Designing a nanobody against MJ0448

The surface covered by this binder is made mostly of loops, with a few stretches of helix, and mixes aromatic side chains with acidic and basic ones. It belongs to MJ0448, an uncharacterized protein from Methanocaldococcus jannaschii. All structures and outcomes here were predicted rather than measured, and real binding may differ.

Target sequence: MIKILVDNTAYKKFFAQHGFSALIEINNKRILFDAGQNSITLRENLRLFNEKEGFDYIVLSHGHYDHCDGLKYVIENDLINGKVIAHKDAFLDKYAGNRYIGIDEEIKEYLLKKADLEIIEEPYKIDKDIIVSGYVPREYEYEMEEFQCIKDGKRVKDEVNDDMFLIAKGILITGCSHSGIINVVEYGKKLSEIKGVLGGFHLVGVSDNYLNRIVDYFKSQDFWIMPMHCTGFKALTKLSQLNNFVYGHVGKIIGI

Starting nanobody: QVQLVESGGGMVQPGGSLRLSCAASGFTFSDYRMSWVRRAPGKGPEWVSTISWSGGSTSYADSVKGRFTISRDNAKNTLYLQMNSLKPEDTALYYCARDEIYYGSGFDYWGQGTQVTVSS

Residues are numbered sequentially along each chain, not by an antibody scheme. Each step mutated the template, meaning the best design so far. The first template was the starting nanobody, which the model could not place reliably on the target.

1. K65→E, in the framework, left the nanobody no more likely to bind, by the model. The mutation reversed a charge, but neither version settled into a dependable position, so there were no contacts to compare. It was not kept.

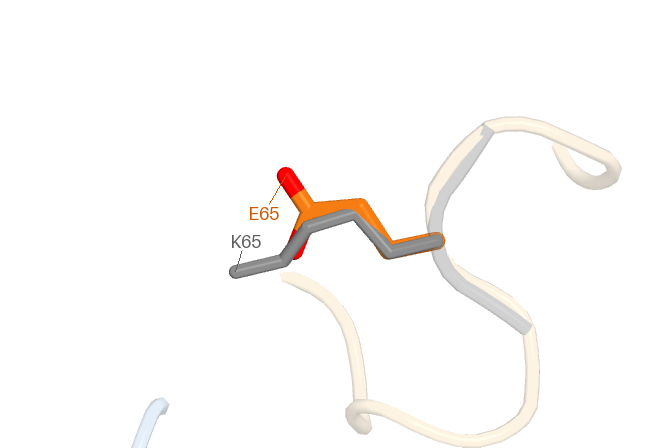
K65→E, with the old binder laid onto the new pose, the old side chain gray and the new one orange; target residues, blue in close-ups, are too distant to appear here. Each close-up shows one of several predicted models, with close polar atoms joined by dashes; a bond that most other predictions lack is treated as absent in the text.

2. S30→D + Y102→W + G104→E was predicted to bind far better. The nanobody now had a defined pose. In CDR1, D30 made a salt bridge and a backbone hydrogen bond to target K72. In CDR3, W102 lay against target Y65, A96, I101, E145, F147 and H202, and its backbone hydrogen-bonded to target Y65 and R99. The nearby E104 only grazed target R99 and V204. A broad indole ring plausibly suited this aromatic-rich patch, and a carboxylate suited the lysine, but no mutation was tested alone. This design became the template.

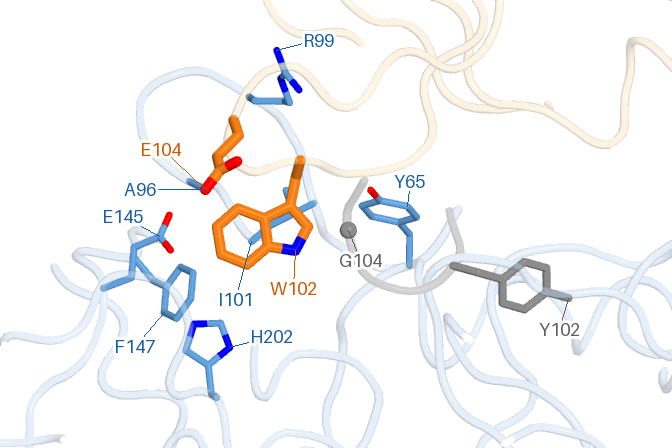
Y102→W + G104→E, with the old binder laid onto the new pose, among target Y65, A96, R99, I101, E145, F147 and H202.

3. Y32→W + S52→N + F107→W was computed to be strongly unfavorable. In the template, S52 in CDR2 had hydrogen-bonded to target D104, Y32 in CDR1 had brushed target Q17, N38 and I40, and F107 in CDR3 had just reached target R99. With all three enlarged, the model no longer found a reliable pose. Crowding was a possible cause, though it could not be traced to one position. The template stayed.

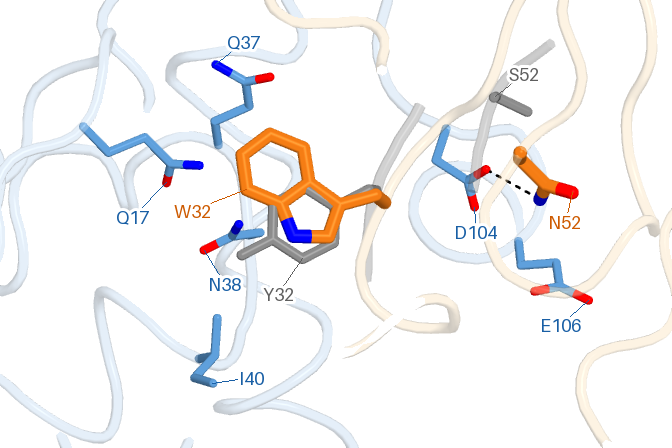
Y32→W + S52→N, shown with target Q17, Q37, N38, I40, D104 and E106.

4. With D30→S + T50→D + I101→T, predicted binding was about unchanged. S30 kept the backbone bond to target K72 but gave up the salt bridge. In CDR2, D50 formed a salt bridge with target R99, which threonine had hardly reached. In CDR3, T101 kept the contacts of isoleucine and added a hydrogen bond to target H18. Elsewhere, binder R33 came near the like-charged target R99, and binder S59 stopped resting on target Y100. Gains and losses may have cancelled, and the set was not adopted.

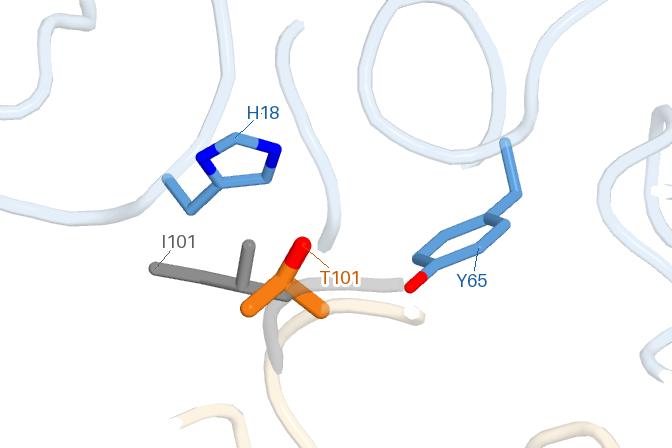
I101→T beside target H18 and Y65.

5. D30→S + I101→T + G106→Y made the design less likely to bind, by the model. S30 traded the salt bridge with target K72 for a hydrogen bond. T101 bonded to target H18 but lost the backbone bond to target R99. Binder D31 lost its hydrogen bond to target I40, and binder E100 its hold on target H18. Position 106 in CDR3 made no steady contact before or after. Replacing its flexible glycine may have distorted the loop, although this design also lacked the D50 of step 4. The template was retained.

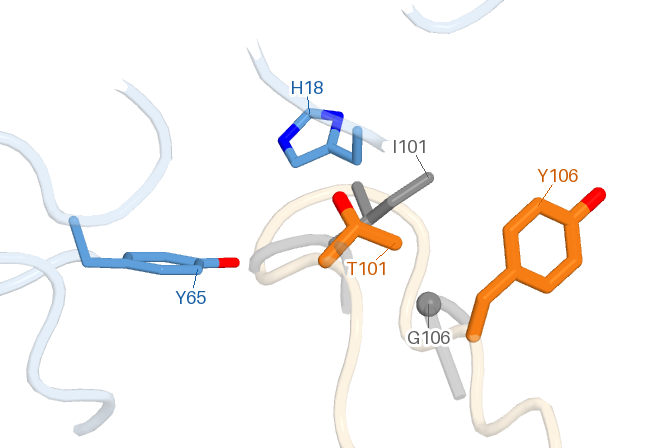
I101→T + G106→Y, with target H18 and Y65.

6. T28→E + K65→E + I101→T was computed to be favorable. In CDR1, T28 had only skimmed target I40, whereas the longer E28 lay against it and made a salt bridge with target R43. Framework K65 had sat near target R155, and glutamate removed that pairing of like charges. The T101 hydroxyl again bonded to target H18. Binder D31 also gained packing against target S39, and W102 against target R99. Better matching of charges and polar groups was a reasonable explanation, and all three mutations entered the template.

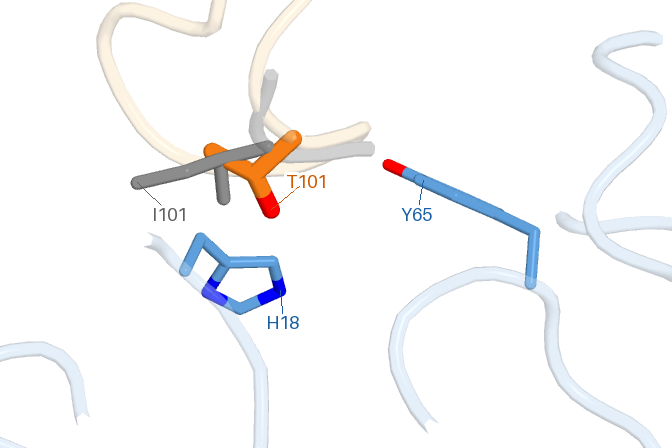
I101→T, drawn with target H18 and Y65.

7. W53→Y, in CDR2, was predicted to bind slightly worse. Tryptophan had spread across target D69, K72, D104, E106 and I107, and tyrosine kept all of these except E106. The smaller ring probably covered the patch less completely, so W53 stayed.

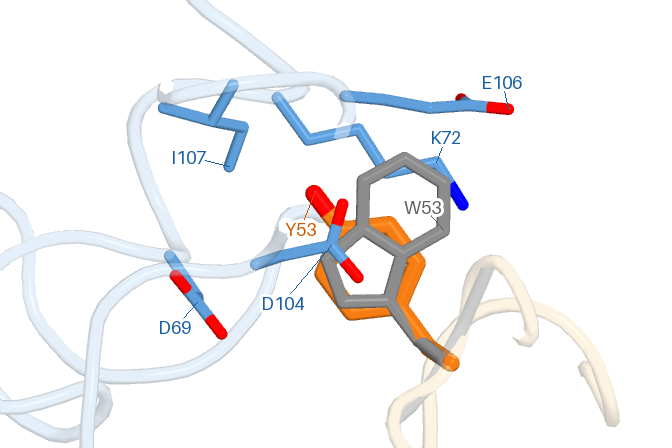
W53→Y against target D69, K72, D104, E106 and I107.

8. After D31→Q + R33→E + S59→W, the model found binding far less likely. All three original residues had been well engaged. In CDR1, D31 had made a salt bridge with target K72 and bonded to the backbone of target I40, while R33 had leaned on target Y65. Both R33 and S59, in CDR2, had hydrogen-bonded to the backbone of target Y100. The variant had no trustworthy pose, and the lost charge, the reversed charge or the added bulk could each have been responsible. It was discarded.

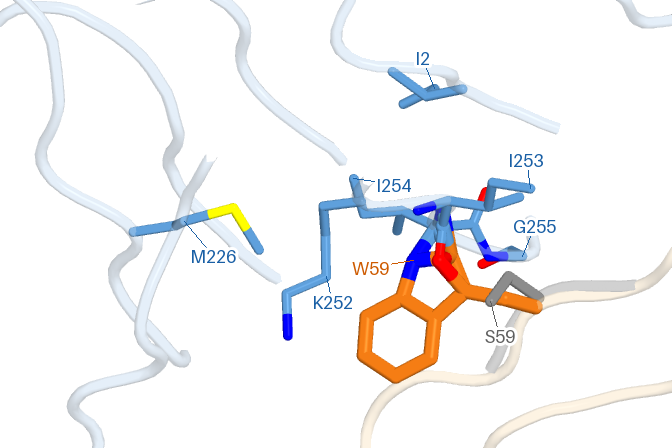
S59→W, with the old binder laid onto the new pose, near target I2, M226, K252, I253, I254 and G255.

9. S105→H, in CDR3, was computed to be slightly favorable. Neither serine nor histidine touched the target steadily. Binder Y103 gained a hydrogen bond to target E145, suggesting a small adjustment of the loop, but that bond was not necessarily the cause of the gain. H105 joined the template.

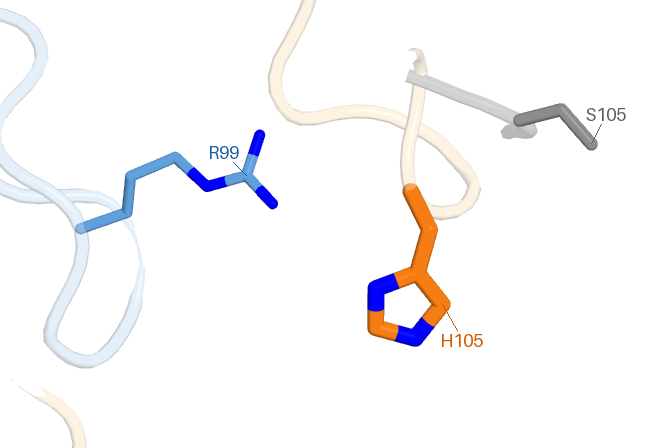
S105→H, with the old binder laid onto the new pose, and target R99.

10. R33→K + T50→R + H105→S was predicted to bind far worse. The model could no longer place the nanobody with confidence. Lysine may have failed to reproduce the contacts of R33 with target Y65 and Y100, and R50 would have put a long, positive side chain near target R99. H105→S undid only a slight gain, so the other two were the likelier causes. None was kept.

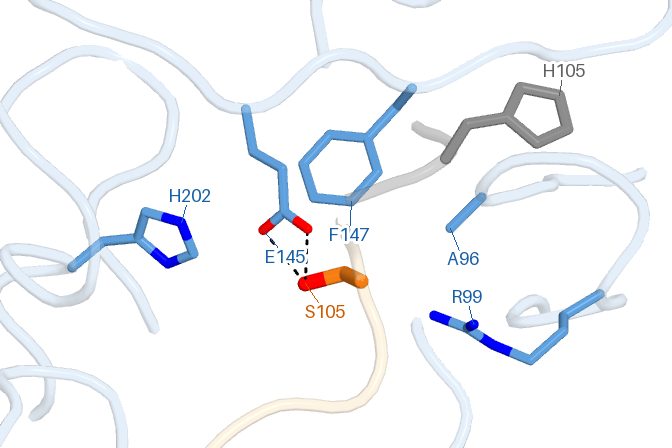
H105→S, with the old binder laid onto the new pose, and target A96, R99, E145, F147 and H202.

11. Y103→H, in CDR3, was computed to be roughly neutral. Tyrosine had rested against target H18, E145, H202 and V204 and hydrogen-bonded to E145. Histidine made only light contact with target H18, E145 and V204. The contacts did not explain why this loss cost so little. The template kept Y103.

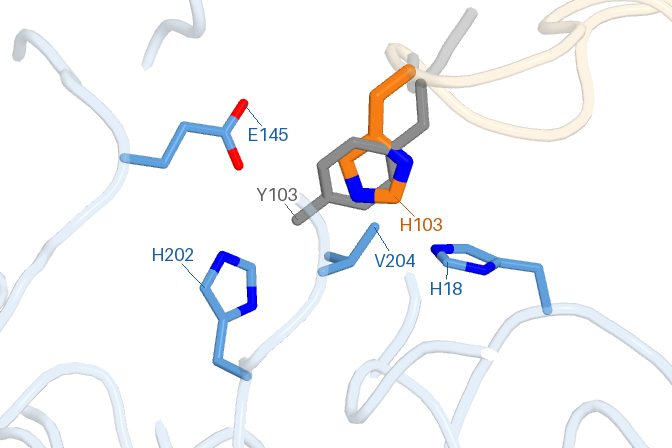
Y103→H among target H18, E145, H202 and V204.

12. Y103→H + H105→Y was less likely to bind, by the model. H103 again touched the target lightly, and Y105, like histidine before it, had no steady partner. Binder W102 gained a backbone bond to target R99, but binder D99 lost its salt bridge to that arginine, and binder S54 lost its backbone bond to target D104. Since H103 alone had been neutral, Y105 probably did the harm indirectly, by itself or together with H103. The template was unchanged.

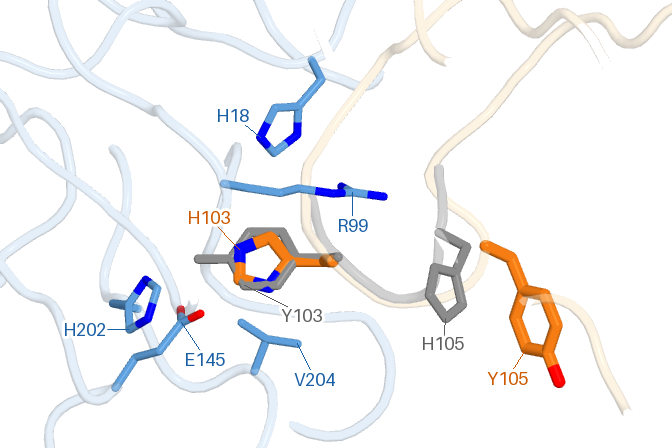
Y103→H + H105→Y, with target H18, R99, E145, H202 and V204.

13. T50→V + H105→S + F107→Y was predicted to bind about as well as the template. Valine, close to threonine in size, just grazed target R99 and Y100, and Y107 sat more loosely on target R99 than phenylalanine had. Position 105 still had no steady contact. Binder S59 gained a hydrogen bond to the backbone of target N98 but lost its packing against R99. Binder E28 eased off target I40, and Y103 lost its bond to target E145. These mutations were not carried forward.

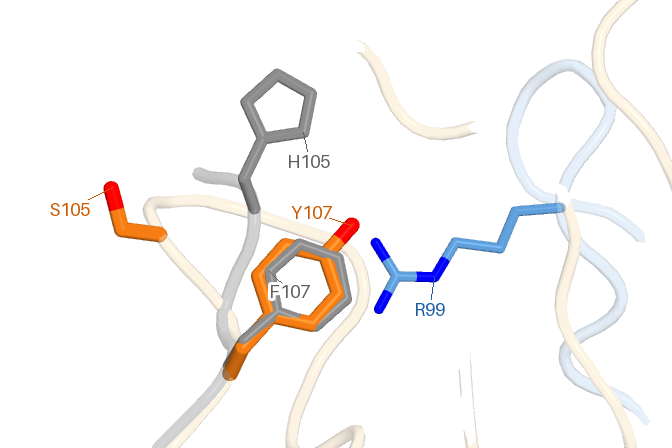
F107→Y + H105→S, shown with target R99.

14. T50→I + H105→S was computed to be strongly unfavorable. Isoleucine pressed against target R99, which threonine had scarcely touched, while S105 had no steady partner. Binder W102 lost its packing against that arginine. As in step 13, binder S59 gained the bond to target N98 and Y103 lost the one to target E145. Because serine at 105 had been only slightly worse alone, the larger I50 was the likelier cause, perhaps by disturbing how target R99 met W102. The template stayed.

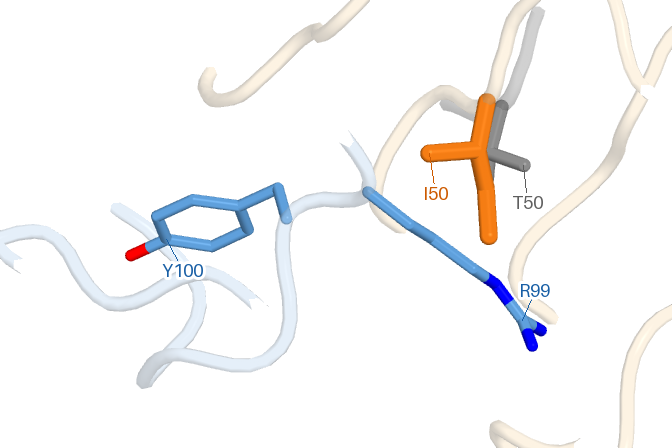
T50→I beside target R99 and Y100.

The best design was the template from step 9, carrying T28→E + S30→D + K65→E + I101→T + Y102→W + G104→E + S105→H. It was predicted to bind far better than the start, with moderate confidence in the modelled interface.

Final nanobody: QVQLVESGGGMVQPGGSLRLSCAASGFEFDDYRMSWVRRAPGKGPEWVSTISWSGGSTSYADSVEGRFTISRDNAKNTLYLQMNSLKPEDTALYYCARDETWYEHGFDYWGQGTQVTVSS

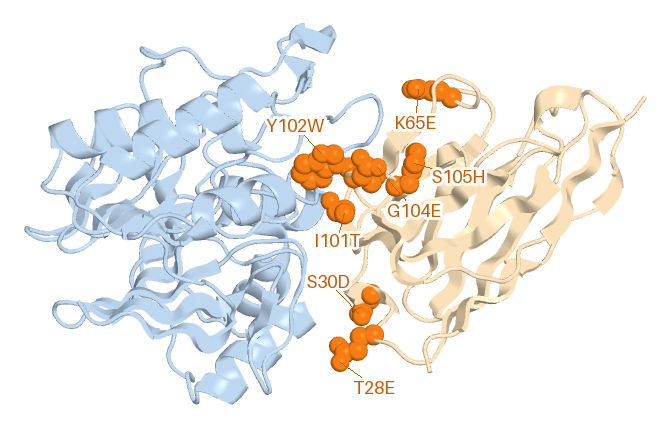
The whole final complex, with the target pale blue, the binder pale orange and the side chains that differ from the start as orange spheres.

For this target, the predictions favored an acidic CDR1, with E28 facing target R43 and both D30 and D31 facing target K72. They also favored broad aromatic rings at two positions: W102 among target Y65, I101 and F147, and W53 across target K72, E106 and I107. Small hydroxyl side chains supplied hydrogen bonds, from T101 to target H18, from S52 and S54 to target D104, and from S59 to the backbone of target Y100, which binder R33 also held. Binder D99 paired with target R99. Most of these preferences rested on contacts or grouped mutations. Single mutations showed only slight advantages for W53 and H105, and tolerance of histidine at 103.

The predictions argued against bulk at binder position 50, beside target R99: designs with threonine, valine or aspartate fared alike, whereas those with isoleucine or arginine fared far worse. They also disfavored designs with tyrosine at 105 or 106, and the sets that enlarged 32, 52 and 107 or replaced D31, R33 and S59 together.